# Designing a minibinder against a glutaredoxin domain-containing protein

Target, a glutaredoxin domain-containing protein: MIKIYVMSTCPDCTDVKAQVKGNDKYEVIDIGEHVRNLKEFLKLRDKNPAFDVMKRVGAVGIPCFVLEDGTVTFRPDKAGLQPPVKEEGQSCNIDGSGC

Starting binder: SSSKKKLKEKVIELIKKLRQSPEISEDDVKDVVYDFADNGGRPTRRILRKLKKLVEKLGPDKRREYRELFDELEEEIEEEEES

Backbone model:
């Protein structure tokens, strides 16, 4: 089961939550709904070097994906989800929609 | 410290400036931050392309200001691809 740390007011998190709705392969953990969820996220953020860049630039680091092998990623595609419409080197979306 | 560490710091400082710039959307900055963080703070060709695109939105003066950084990043990426 893949854990996803989100917050309900985060636009990128809203898209991720919609993609995984009703899918038991994913567990959504909203850090804004309970302090215990926030504490869980902070323990992860404090110990995992994947957050070093996030901390340095002043970002929270959500949505955050913890894969079944324990790998932490911030890229939805590594968790089997669609990325947001923005891409490196893009003129259009990767999926061919919009321009 | 290594030149790779120095380049990481320069990229972090550029990202901080991009986050504060009204011309740059939060989503665009977040996209490059995600990629950079996932790669352990090591630049890739994809990350370099994203950074160039964002700096271009700041105008030609800023593009000129960061040209040396982008050349250094390009060299580092090419060396890693050759090893």
């Amino acid at each position: 089961m893949i854990k996803i740390y989100v917050m309900s007011t985060c636009p990128d998190c809203t898209d991720v939550k919609a993609q995984v709705k009703g899918n038991d392969k994913y567990e959504v953990i909203d850090i804004g709904e309970h302090v215990r969820n926030l504490k869980e996220f902070l323990k992860l953020r404090d110990k995992n070097p994947a957050f070093d860049v996030m901390k340095r630039v002043g970002a929270v680091g959500i949505p955050c994906f913890v894969l079944e092998d324990g790998t932490v990623t911030f890229r939805p595609d590594k968790a089997g989800l669609q990325p947001p419409v923005k891409e490196e080197g893009q003129s259009c979306n990767i999926d061919g929609s919009g321009c | 410290s290594s030149s790779k560490k120095k380049l990481k710091e320069k990229v972090i400082e550029l990202i901080k400036k991009l986050r504060q710039s009204p011309e740059i959307s939060e989503d665009d900055v977040k996209d490059v931050v995600y990629d950079f963080a996932d790669n352990g703070g090591r630049p890739t060709r994809r990350i370099l392309r994203k950074l160039k695109k964002l700096v271009e939105k700041l105008g030609p003066d800023k593009r000129r200001e960061y040209r040396e950084l982008f050349d250094e990043l390009e060299e580092e990426i090419e060396e890693e691809e050759e090893s």

All structures and binding outcomes here are computed predictions, and none has been measured.

## Helix 2 and its neighbours

What happens with histidine in place of Lys8, lysine in place of Asp27, tyrosine in place of Asp35 and methionine in place of Ala37? In the starting binder, Lys8 and Asp35 form salt bridges with target Asp52 and Arg75, Asp27 lies near target Asp12, and Ala37 nestles against target Val53, Met54 and Phe74.

Prediction: The candidate comes out far behind the parent sequence, meaning the best design so far, and has no reliable binding pose. Crowding at position 37 is plausible, but no single change can be blamed.

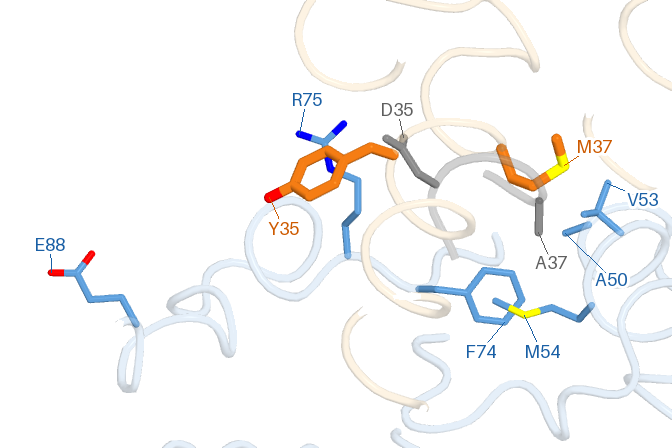
Methionine in place of Ala37 and tyrosine in place of Asp35, with old side chains gray, new ones orange and target residues, including Phe74 and Arg75, blue. Throughout, dashed lines are the polar contacts of just the one model drawn; the text counts only contacts that most of the models share.

How does glutamine fare in place of Asp38? This helix 2 aspartate hydrogen-bonds to target Thr73 and the Phe74 backbone, touches target Arg75 and pairs with target Lys78.

Prediction: The change is deleterious. Glutamine keeps only the contacts with target Thr73, suggesting that a short, negative side chain better suits this positively charged site.

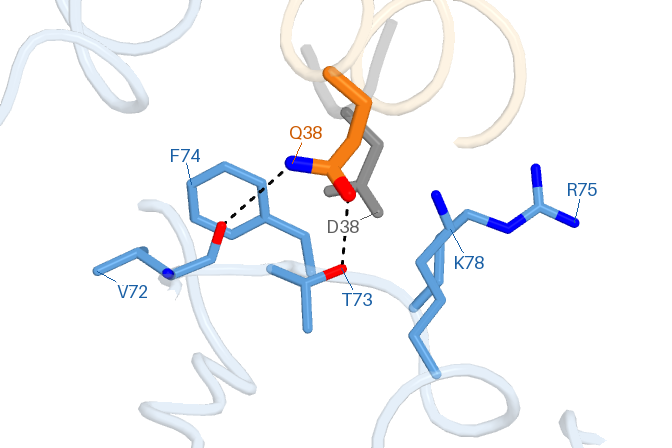
Glutamine in place of Asp38, beside target Thr73, Phe74, Arg75 and Lys78.

What about glutamate in place of Asp38, with methionine in place of Ile15, tryptophan in place of Lys30 and tyrosine in place of Ile47? Binder Ile15 touches target Val57, while binder Lys30 pairs with target Asp12 and hydrogen-bonds to the target's Ile62 backbone. Ile47, on the binder's helix 3, has no lasting contact.

Prediction: This candidate falls far behind, with no dependable pose. Keeping the charge at position 38 is not enough in this combination, and losing the lysine may also matter.

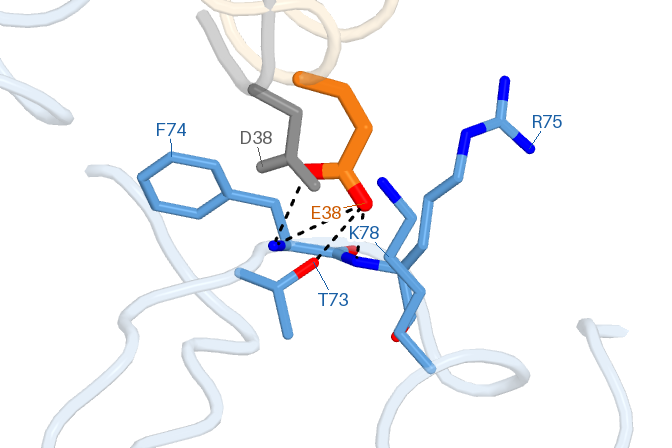
Glutamate in place of Asp38, near target Thr73, Phe74, Arg75 and Lys78.

What follows from glutamine in place of Glu9 and valine in place of Ile15? On helix 1, the glutamate forms a salt bridge with target Arg56 and the isoleucine rests on target Val57.

Prediction: The pair is neutral and is not kept. Glutamine hydrogen-bonds to target Arg56 and valine still reaches target Val57, so each probably does much of its predecessor's job.

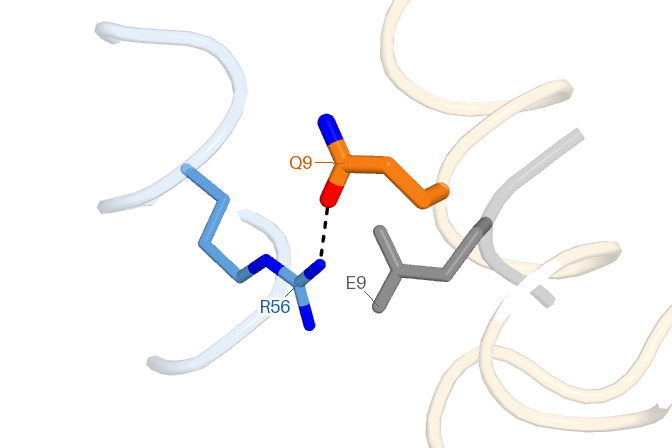
Glutamine in place of Glu9, with target Arg56.

What does asparagine do in place of Tyr34? This helix 2 tyrosine lies against target Met54, Pro63 and Phe74, and hydrogen-bonds to the backbone of target Ile62.

Prediction: The candidate comes out far ahead and becomes the parent sequence. Asparagine touches only target Phe74, while binder Arg19 gains contact with target Ala59. The contacts alone do not explain the gain. Perhaps the bulky ring keeps the helix from seating comfortably.

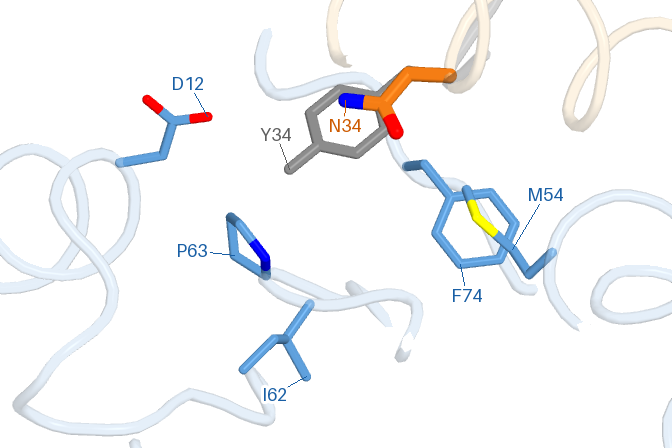
Asparagine in place of Tyr34, among target Met54, Ile62, Pro63 and Phe74.

## Around the target's Val57 and Asp12

How does the binder respond to isoleucine in place of Lys16, methionine in place of Arg19, tyrosine in place of Asp38 and histidine in place of Lys53? Binder Lys16 touches target Val57, and Arg19 hydrogen-bonds to the target backbone at Val57 and Gly58. Binder Asp38 holds its polar network, while Lys53 has no regular partner.

Prediction: The combination is strongly deleterious and yields no trustworthy pose. Losing Asp38 is a reasonable suspect, since replacing it alone is already unfavorable.

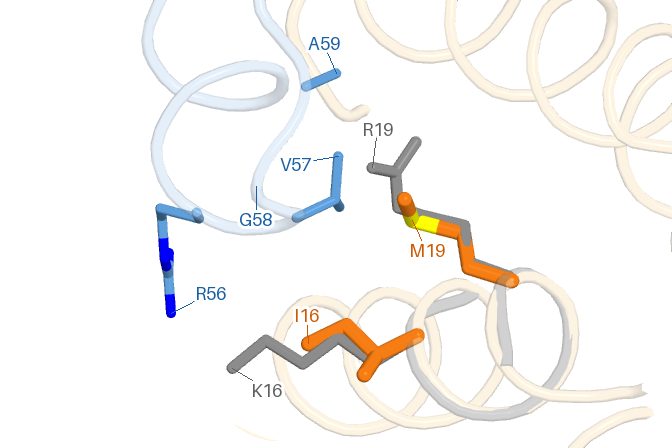
Methionine in place of Arg19 and isoleucine in place of Lys16, laid onto the earlier design's pose beside target Arg56 through Ala59.

What comes of arginine in place of Glu26 and serine in place of Asp27, both on helix 2? The glutamate makes no steady contact. The aspartate now pairs with target Lys86 but also sits near the negative target Asp12.

Prediction: The changes are beneficial, and both are carried forward. Neither new residue consistently touches the target. Removing negative charge near target Asp12 may outweigh the lost salt bridge, though the two contributions cannot be separated.

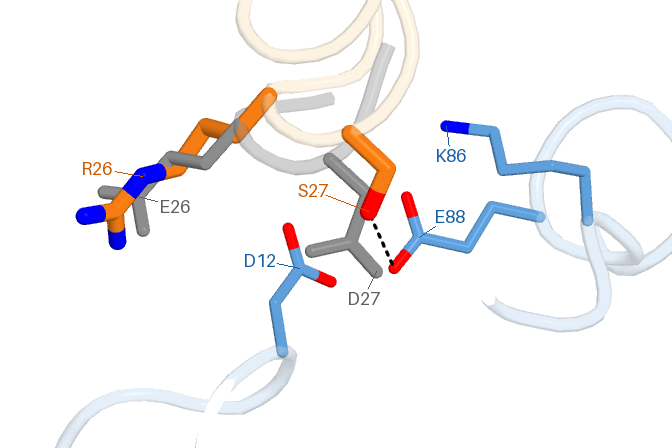
Serine in place of Asp27 and arginine in place of Glu26, with target Asp12, Lys86 and Glu88.

What about tryptophan in place of Ala37, whose methyl group meets target Val53 and Phe74?

Prediction: The candidate lands far behind, without a credible pose. The site is hydrophobic, but probably too tight for so large a ring, which also fits the earlier candidate carrying methionine here.

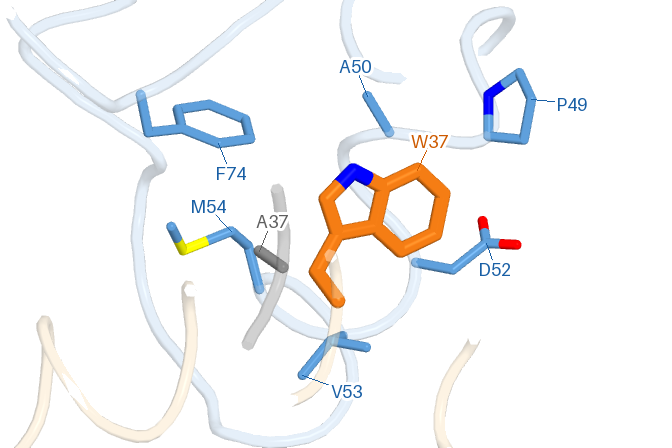
Tryptophan in place of Ala37, near target Val53, Met54 and Phe74.

How do histidine in place of Lys8 and histidine in place of Lys30 perform? The lysines pair with target Asp52 and Asp12 respectively, and the second also bonds to the target's Ile62 backbone.

Prediction: Together they are deleterious. Binder His8 has no stable contact, and His30 hydrogen-bonds to target Asp12 without the salt bridge or backbone bond. Shorter and mostly uncharged, histidine seems a poor substitute in at least one position.

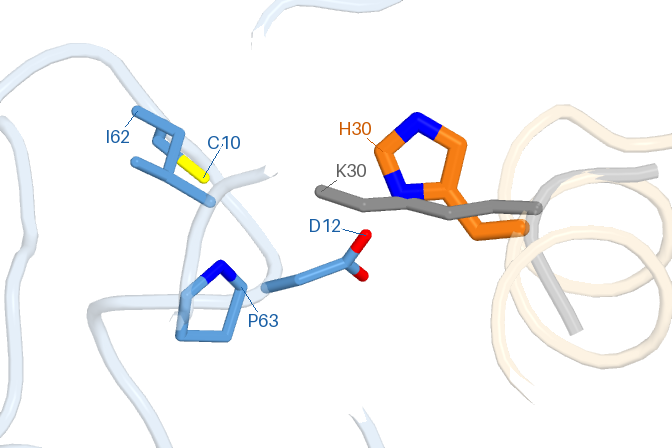
Histidine in place of Lys30, beside target Asp12 and Ile62.

Does valine in place of Pro43 make a difference? This binder loop residue has no persistent target contact.

Prediction: The change is neutral, leaving the parent sequence as it is. Valine also stays off the target, and the loop appears to tolerate losing proline's rigidity.

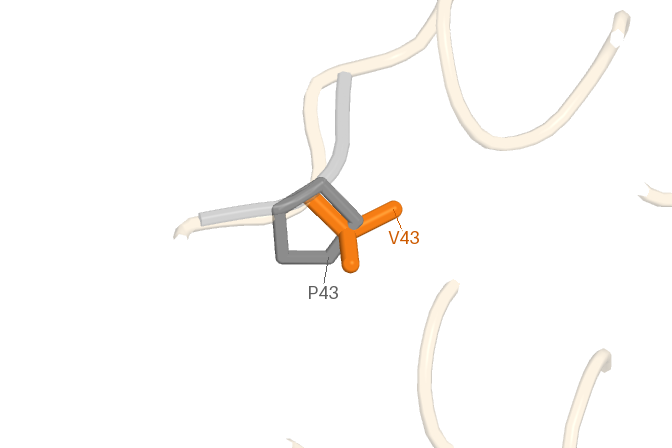
Valine in place of Pro43, with no target residue close enough to draw.

What does methionine in place of Arg19 do alone? The arginine, on helix 1, hydrogen-bonds to the backbone of target Val57 and Gly58.

Prediction: The candidate comes out level and is not adopted. Methionine lies against target Val57, while binder Arg26 gains contact with target Pro11 and a salt bridge to target Asp12. These may offset the lost hydrogen bonds.

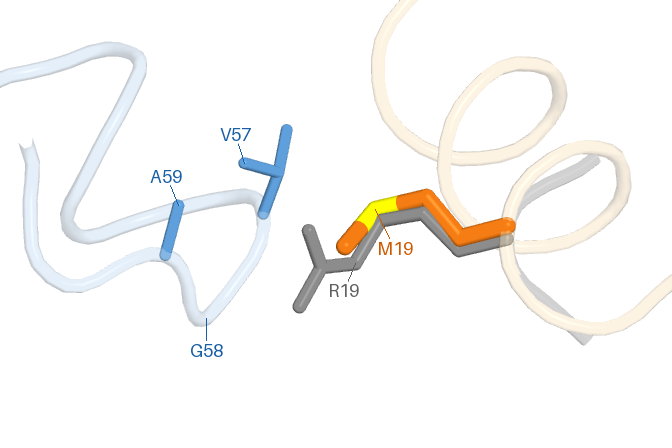
Methionine in place of Arg19, with target Val57, Gly58 and Ala59.

What results from lysine in place of Glu9, phenylalanine in place of Arg19, alanine in place of Asp28 and glutamate in place of Lys30? Besides the arginine's backbone bonds, binder Glu9, Asp28 and Lys30 supply salt bridges to target Arg56, Lys86 and Asp12 respectively.

Prediction: The candidate comes out behind. Phenylalanine touches target Val57, but those salt bridges vanish and binder Glu30 faces the like-charged target Asp12. Poorer charge matching is the likely cost.

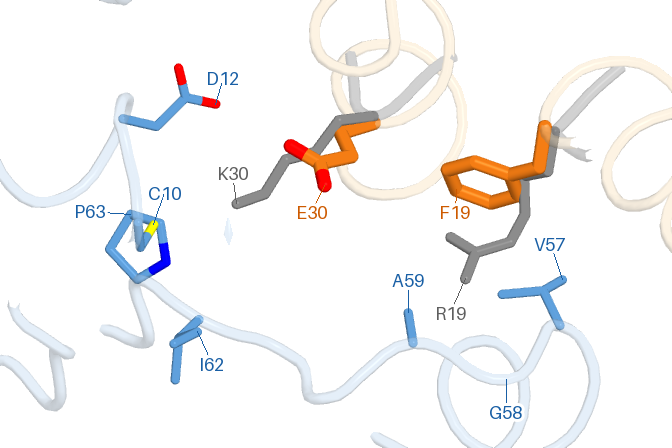
Glutamate in place of Lys30 and phenylalanine in place of Arg19, with target Asp12, Val57 and Ile62.

## The hydrophobic face of the target helix

What happens with phenylalanine in place of Lys8, valine in place of Ile12, valine in place of Ile24 and leucine in place of Gly40? Binder Lys8 pairs with target Asp52, and Ile12 touches target Arg56 and Val57. The other two sit in loops without steady target contacts.

Prediction: The set is beneficial, and all four changes enter the parent sequence. Binder Phe8 rests on target Val53 and Arg56, and Leu40 reaches target Pro49 and Ala50. Binder Val12 keeps the old contacts, while Val24 stays clear. Added nonpolar contact at positions 8 and 40 may explain the gain, although neither is tested alone.

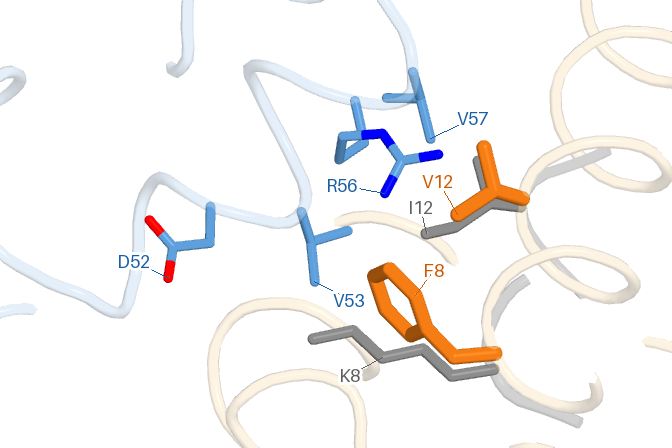
Phenylalanine in place of Lys8 and valine in place of Ile12, beside target Asp52, Val53, Arg56 and Val57.

How about isoleucine in place of Val33 and isoleucine in place of Val55? Binder Val33, on helix 2, touches target Met54, whereas Val55, on helix 3, has no regular target contact.

Prediction: This candidate falls behind. Binder Ile33 adds contact with target Val57, but binder Ile15 and Lys16 lose theirs, and Arg19 loses its bond to target Gly58. The larger branched side chain may displace helix 1, though the helix 3 change could contribute.

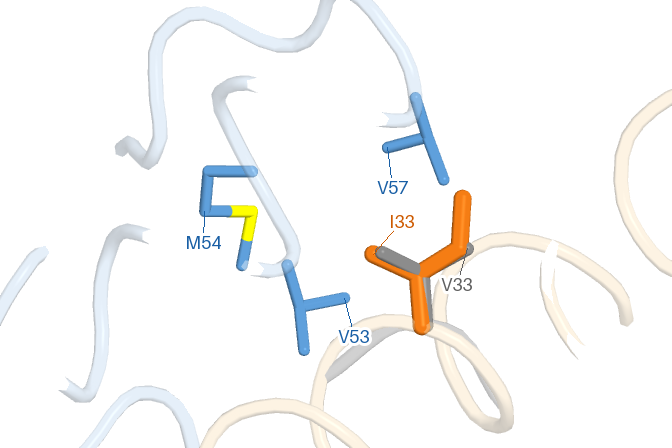
Isoleucine in place of Val33, with target Val53, Met54 and Val57.

What follows from leucine in place of Ile15 and phenylalanine in place of Val33, residues that touch target Val57 and Met54 respectively?

Prediction: The pair is strongly deleterious, and the pose shifts. Phenylalanine meets target Val53, Met54, Val57 and Ile94, while leucine only grazes that last residue. Helix 1 loses contacts with target Arg56, Val57 and Gly58, suggesting that the rigid ring, possibly together with the leucine, disturbs the fit.

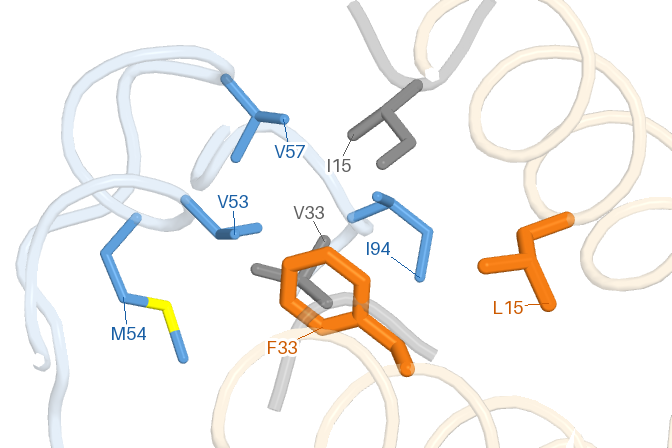
Phenylalanine in place of Val33 and leucine in place of Ile15, near target Val53, Met54, Val57 and Ile94.

How do leucine in place of Arg19 and methionine in place of Val33 fare? The arginine contacts target Val57 through Ala59, and the valine meets target Met54.

Prediction: The outcome is neutral, and neither change is kept. Methionine spans target Met54, Val57 and Ala59, leucine just brushes target Val57, and binder Lys30 loses its backbone bond. Methionine's flexibility may let it fit where stiffer side chains struggle.

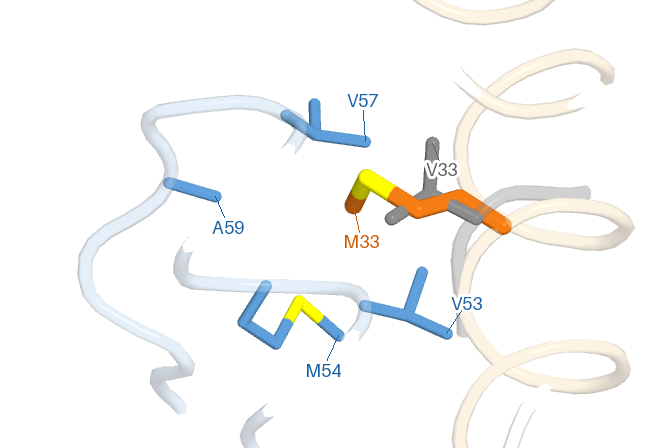
Methionine in place of Val33, among target Val53, Met54, Val57 and Ala59.

## The whole interface

The best design comes out far ahead of the start in the prediction. It carries Phe8, Val12, Val24, Arg26, Ser27, Asn34 and Leu40.

Final binder: SSSKKKLFEKVVELIKKLRQSPEVSRSDVKDVVNDFADNLGRPTRRILRKLKKLVEKLGPDKRREYRELFDELEEEIEEEEES

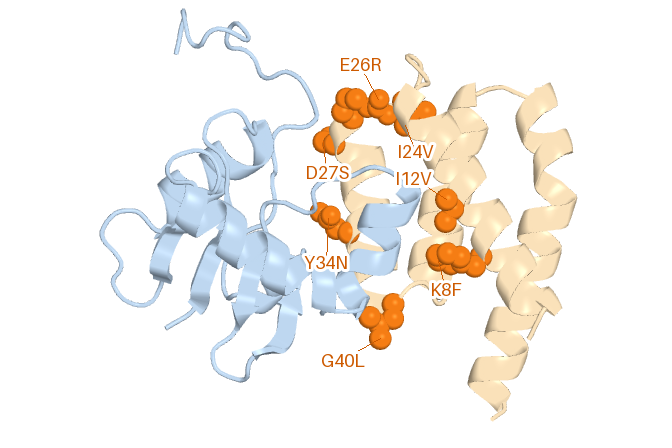
The final complex, with the target pale blue, the binder pale orange and side chains that differ from the start as orange spheres.

The predictions favor nonpolar coverage of the target helix from Pro49 to Val57, supplied by binder Phe8, Val12, Ile15, Val33, Phe36, Ala37 and Leu40. Bulk appears welcome at binder positions 8 and 40, while the centre favors compact side chains: valine at 33, where flexible methionine is also tolerated, asparagine at 34 and alanine at 37.

Around this patch, they favor matched charges. Binder Asp38 has the most direct support, engaging target Thr73 through Arg75 and Lys78. Binder Lys30 pairs with target Asp12, while binder Glu9 and Asp35 meet target Arg56 and Arg75. Binder positions 19 and 43 are more forgiving.

The predictions argue against large rings at binder positions 34 and 37 and against replacing Asp38. Less directly, from combined changes, they also disfavor isoleucine or phenylalanine at 33, losing Lys30 and placing acidic side chains near target Asp12.